Designing a nanobody against the RNA-binding protein KhpA

Our target is KhpA, an RNA-binding protein from an Acidobacteriota bacterium, or possibly one domain of it. The site is a largely helical surface, with nonpolar side chains lying among polar and charged ones.

The target sequence is: MSRSRDVVEVIAQTLADRADNVTVAERDGGDVTHIELSTAGHDLGRMIGRQGRTAAAIRTLAELAESDERRVSVDIVDTP

The starting nanobody is: EVQLVESGGGLVQAGGSLRLSCVASGIGYEILIMAWYRQPPGNERDWVATIVAKMTLYADSVKGRFTVSRDNAKNTLYLQMNSLEPEDTATYYCWDVLEDIWGQGTLVTVSS

In silico complex, binder last:
Amino acid sequence: MSRSRDVVEVIAQTLADRADNVTVAERDGGDVTHIELSTAGHDLGRMIGRQGRTAAAIRTLAELAESDERRVSVDIVDTP
Amino acid sequence: EVQLVESGGGLVQAGGSLRLSCVASGIGYEILIMAWYRQPPGNERDWVATIVAKMTLYADSVKGRFTVSRDNAKNTLYLQMNSLEPEDTATYYCWDVLEDIWGQGTLVTVSS
């Protein structure tokens, strides 16, 4: 598990109503680490934030945790 | 609205220590995700450290020398800087990641 994935998980668990409402998956895409944050619909809004500011912050911190200039892609999706 | 104020900067000899503070204010505000950045003279702002809950992250250049911590009762973020080097000279800023706000900065000058 990458540090970027761990950072995304900690942030999402901090924001969610319950930590177990959150699923964070990682897929290695070579030059890009792909992270998918899945959460229940009402917590999804918390992950996005007003004008998408929270999502942008999550992406910035995920890139900083990846220290090696590797790109990080963070998708934030609803879980049915 | 949230405001951030850094303090604790100053002139220090190489090998010395400083502790920076960043006080967050605002009605009902609590710090959640905070970072320290620094801007050396004539250069871009560089990441130093981040704290999320109990997780801390550090730039390689400061690992082992700097420690970020927080006191939630005082809404204060700290940066303990040890074994300072002239290359640590910069204006240090705190950043509230969720609110996307920055303090005004505090200058640290490390002399030989």

Each chain is numbered sequentially, without an antibody numbering scheme. Every structure and binding outcome here is computed, and none is measured. Each design is made from the best one so far, the template, and compared with it.

We begin with I33F in CDR1, which is expected to enhance affinity. Isoleucine touches only the target's Ile11, while phenylalanine also reaches Thr14, Leu15 and Leu61. The ring probably covers this mostly nonpolar patch more fully. This design becomes the template.

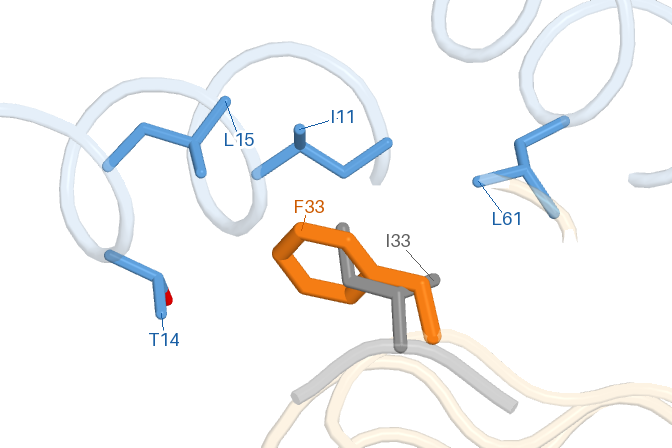
I33F beside target Ile11, Thr14, Leu15 and Leu61, with the old side chain gray, the new one orange and target residues blue. The close-ups each come from a single predicted structure, whose polar contacts are dashed; the discussion ignores those that don't recur across predictions.

V97W, in CDR3, is predicted to be deleterious. Tryptophan keeps valine's contacts with target Ala57 and Leu61 and adds Ile11, while binder Asp100 gains a salt bridge. But the nanobody's Phe33 and Val52 lose Leu61, and its Trp95 loses Thr60, suggesting that the bulky ring displaces its neighbours.

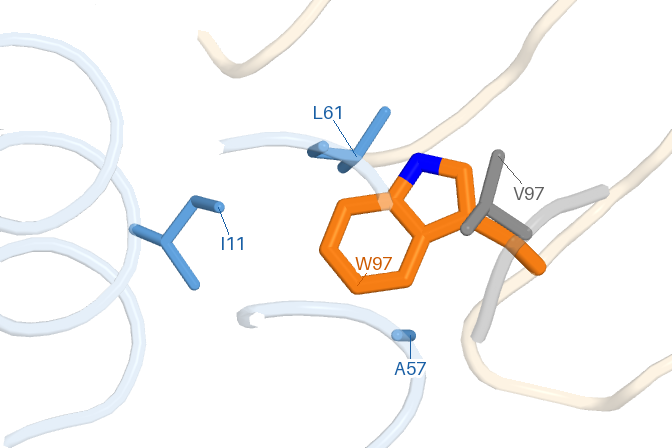
V97W with target Ile11, Ala57 and Leu61.

The CDR2 pair T50I+A53R is predicted to be beneficial. Both original residues only graze the target. Now Ile50 rests against its Leu61, Leu64 and Ala65, a natural match for a nonpolar side chain, and binder Arg53 lies along Val10 and Thr14, hydrogen bonding to the latter. We cannot divide the credit here, and both replacements enter the template.

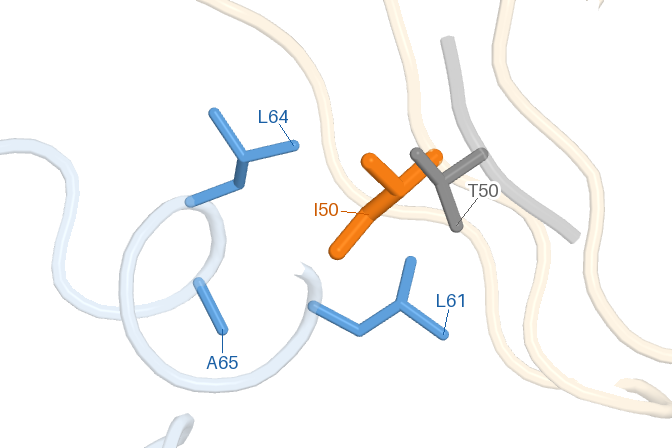
T50I with target Leu61, Leu64 and Ala65.

M55F, also in CDR2, is expected to reduce affinity sharply. Methionine touches target Asp6 and Val7, but phenylalanine keeps only Val7, and binder Arg53 loses its Val10 contact and its hydrogen bond. A rigid ring may fit poorly where a flexible chain can adapt.

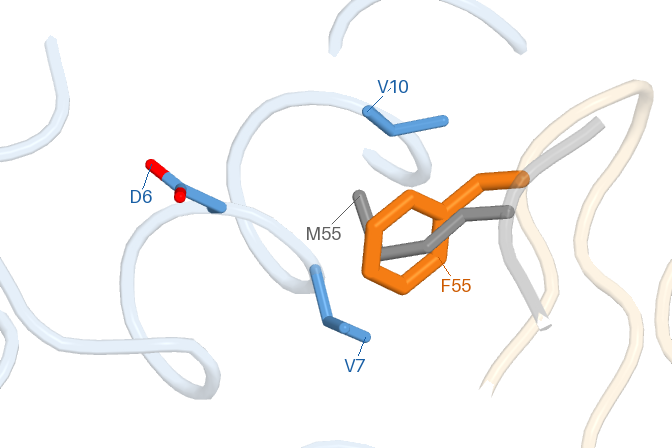
M55F with target Asp6, Val7 and Val10.

For Y58M in CDR2, the prediction is strongly deleterious. Neither side chain makes lasting contact with the target, so the contacts do not explain this. The tyrosine might support the nanobody's own structure.

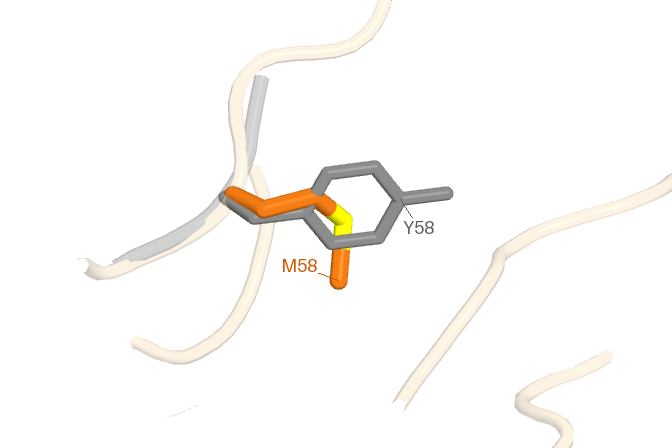
Y58M, with the old binder laid onto the new pose and no target residue close enough to draw.

R53G is expected to reduce affinity. Without a side chain, binder position 53 merely brushes target Val10 and gives up both packing and hydrogen bonding at Thr14. That lost coverage is a likely cause, and glycine may also loosen the loop.

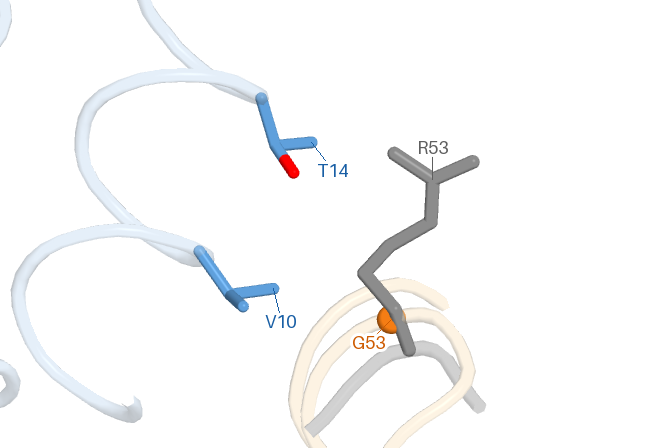
R53G with target Val10 and Thr14.

I50V is predicted to be deleterious. Valine, one carbon shorter, still meets target Leu61 but no longer reaches Leu64 or Ala65, and binder Val52 loses Leu61. Isoleucine's extra reach appears to matter.

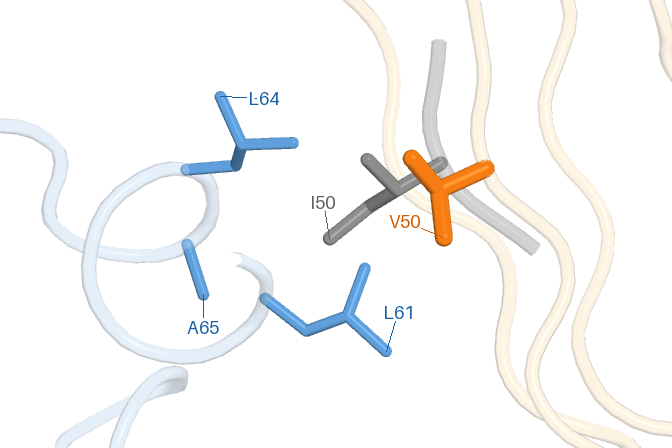
I50V with target Leu61, Leu64 and Ala65.

Next comes R53V+E99M, predicted to be neutral. Binder Val53 retains the packing on target Val10 and Thr14, without the hydrogen bond. In CDR3, Glu99 has a backbone hydrogen bond to the target's own Arg53, which Met99 hardly touches. Set beside glycine, this suggests that packing matters more than charge at binder position 53, though the paired replacements could offset each other. The template is unchanged.

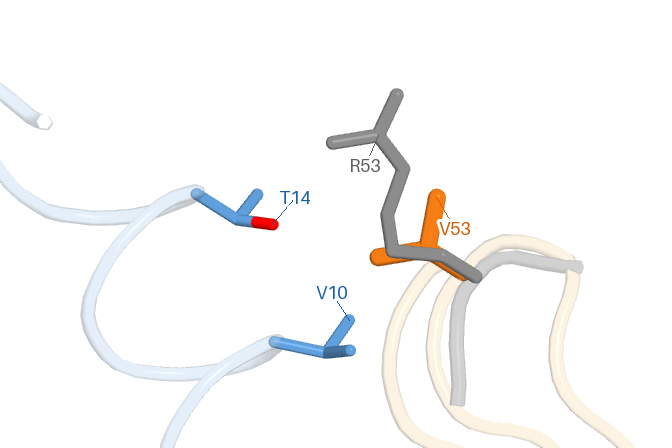
R53V with target Val10 and Thr14.

With I50L, we expect affinity to fall substantially. Leucine matches isoleucine in size, yet it keeps only target Leu61, losing Leu64 and Ala65. Since it branches farther from the backbone, we can infer that shape matters here as well as length.

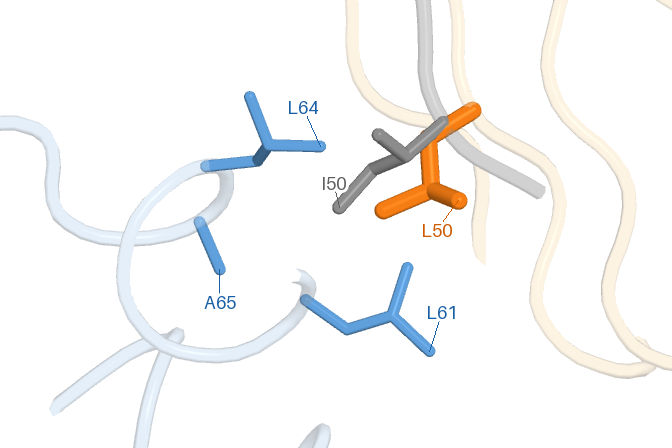
I50L with target Leu61, Leu64 and Ala65.

L57F, in CDR2, is expected to enhance affinity. In the template, leucine contacts target Arg3 and Ala65. Phenylalanine keeps both and adds Val7, while binder Val52 gains Val7 and Met55 gains Val10. The broader ring seems to complete a nonpolar cluster, and we carry it into the template.

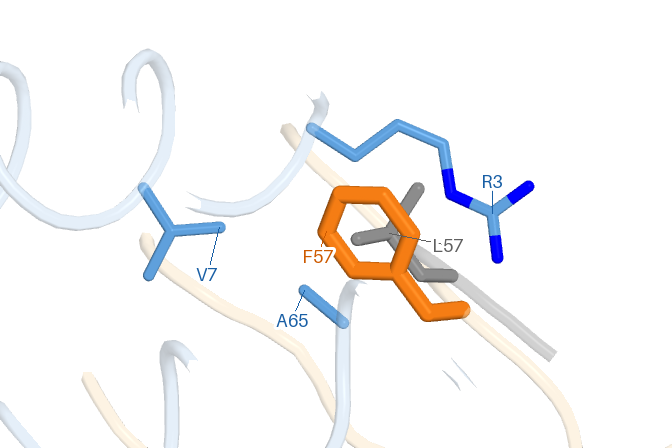
L57F with target Arg3, Val7 and Ala65.

F33S is predicted to be highly deleterious. Serine retains target Leu61 but gives up Ile11 and Thr14. Binder Leu32 picks up both, yet Val52, Arg53 and Trp95 all lose contacts. Apparently a small polar residue cannot stand in for the ring, even with help from its neighbours.

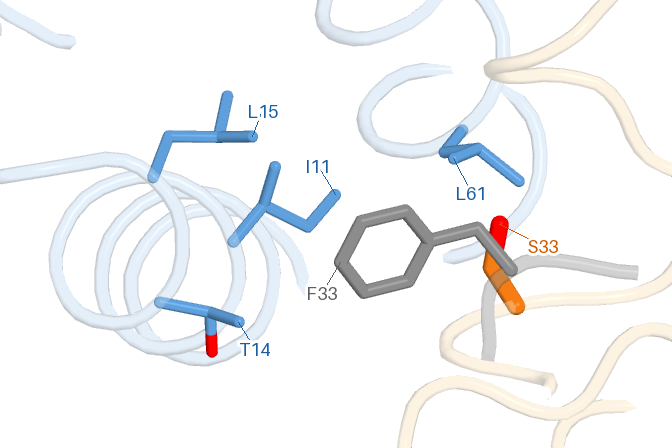
F33S with target Ile11, Thr14, Leu15 and Leu61.

The combination I50V+M55R is expected to reduce affinity greatly. No reliable binding arrangement emerges, so we have no new contacts to read. Val50 has already been unfavorable alone, and arginine may add to the trouble by bringing charge to where methionine meets target Val7 and Val10, despite the nearby Asp6.

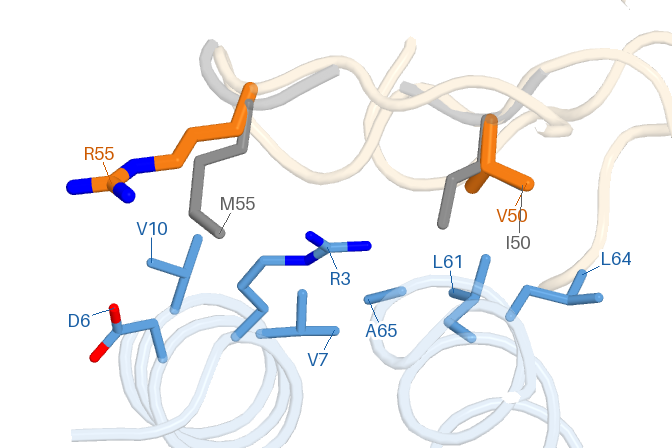
I50V+M55R laid onto the earlier design's pose, with target Arg3, Asp6, Val7, Val10, Leu61, Leu64 and Ala65.

A large drop in affinity is predicted for V52P in CDR2. Valine sits centrally, against target Val7, Val10, Ile11 and Leu61, and with proline the model cannot place the nanobody with any certainty. Proline restricts the backbone and lacks an amide hydrogen, so it may distort this segment.

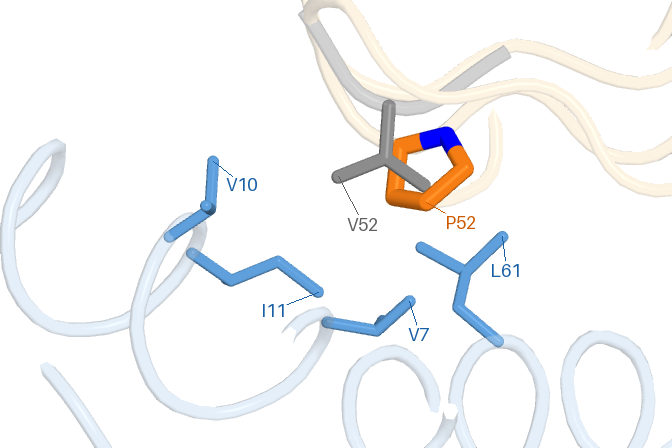
V52P laid onto the earlier design's pose, with target Val7, Val10, Ile11 and Leu61.

E30K, in CDR1, is predicted to be neutral. Neither residue engages the target consistently, which may be why reversing the charge makes so little difference. We keep the template.

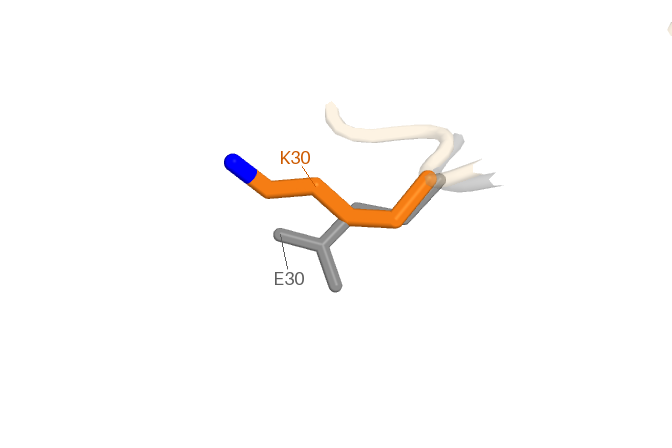
E30K, with no target residue close enough to draw.

V97I is expected to be severely deleterious. Valine nestles against target Ala57, Thr60 and Leu61, whereas the isoleucine design yields no dependable complex. Together with tryptophan, this hints at a tight space, although the contacts cannot tell us why the smaller addition fares so poorly.

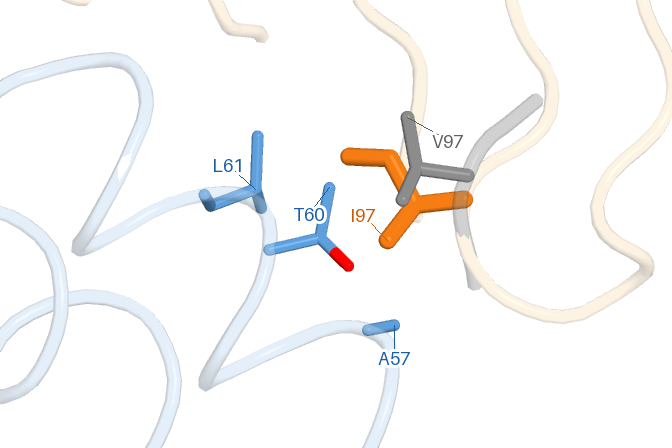
V97I with target Ala57, Thr60 and Leu61.

L98H in CDR3 is expected to reduce affinity. Leucine lies against target Thr54, while histidine instead meets Leu15 and Arg46, forming a hydrogen bond with the arginine. The nanobody shifts, taking its Phe33 off Thr14 and its Ile50 off Leu64 and Ala65. The new bond seems not to repay that lost packing.

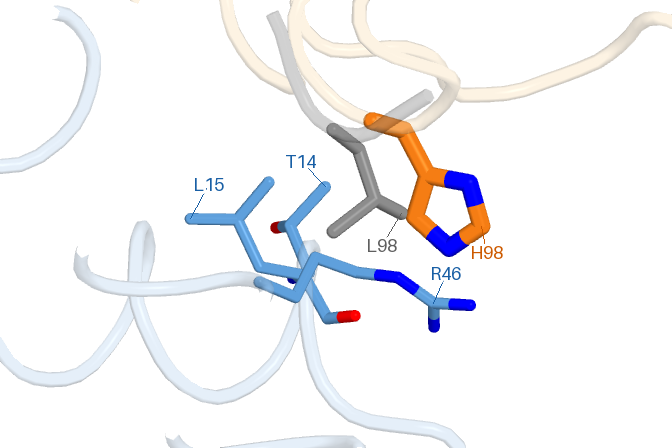
L98H with target Thr14, Leu15 and Arg46, the old binder laid onto the new pose.

For M55L+F57L, the prediction is deleterious. Leu55 keeps target Val7 but loses Asp6 and Val10, and both Leu57 and binder Val52 let go of Val7. Undoing the favorable L57F probably accounts for some of the decline, so we cannot judge Leu55 on its own.

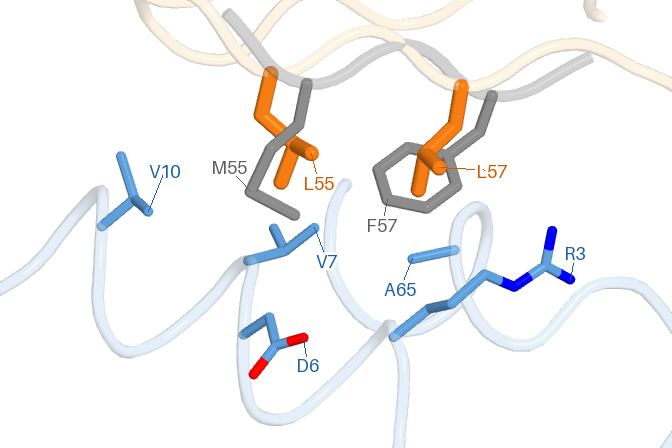
M55L+F57L with target Arg3, Asp6, Val7, Val10 and Ala65.

F33Y is predicted to reduce affinity markedly. Tyrosine preserves the contacts with target Ile11, Thr14 and Leu61 and even adds a hydrogen bond to Thr14, so the contacts alone offer no explanation. Perhaps burying the hydroxyl in a mostly nonpolar patch costs more than the bond returns.

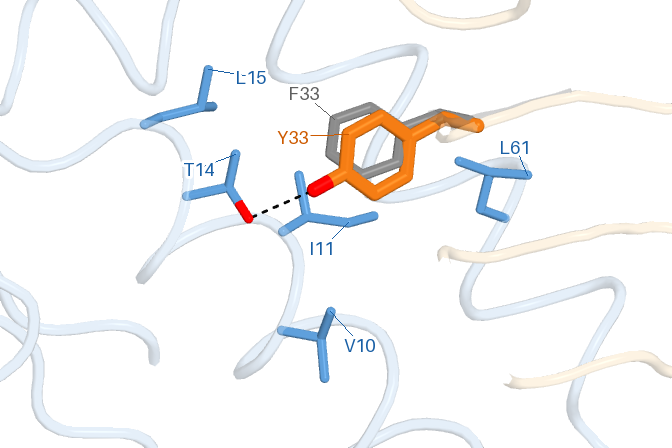
F33Y with target Val10, Ile11, Thr14, Leu15 and Leu61.

The best design overall is therefore the template carrying I33F+T50I+A53R+L57F. Its interface is modelled with confidence, and its predicted binding is far better than that of the starting nanobody.

Its sequence is: EVQLVESGGGLVQAGGSLRLSCVASGIGYEILFMAWYRQPPGNERDWVAIIVRKMTFYADSVKGRFTVSRDNAKNTLYLQMNSLEPEDTATYYCWDVLEDIWGQGTLVTVSS

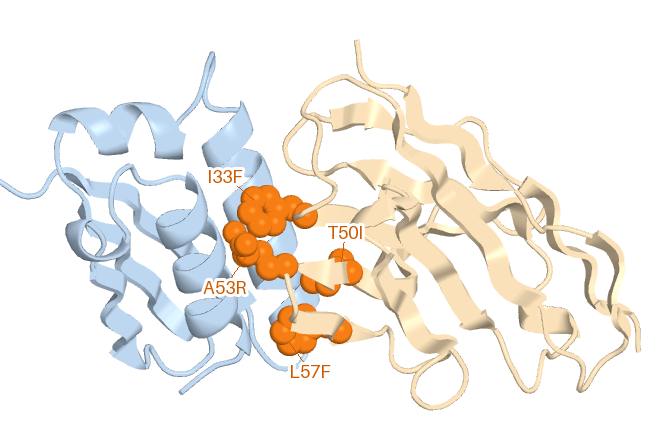
The whole final complex, with the target pale blue, the binder pale orange and side chains that differ from the start as orange spheres.

So what does this target want? The predictions favor closely fitted nonpolar side chains across its Val7, Val10, Ile11, Leu61 and Leu64. On the nanobody, that means phenylalanine at 33 over Ile11, Thr14 and Leu61, and another at 57 beside Arg3, Val7 and Ala65. Position 50 does best with isoleucine's particular length and branching, and position 55 with flexible methionine. Position 53 needs a side chain that covers Val10 and Thr14, though perhaps not a charged one. Compact valines at 52 and 97 and leucine at 98 are worth keeping, as is Tyr58 despite its lack of steady contact. Binder Trp47 and Trp95 also contribute packing but remain untested.

The predictions argue against extra bulk at 97, proline at 52, glycine at 53, an aromatic ring at 55 and hydroxyl-bearing residues at 33. Here a new hydrogen bond or salt bridge is no guarantee of improvement, and the favored designs are those that extend the packing while largely preserving the fit of neighbouring residues.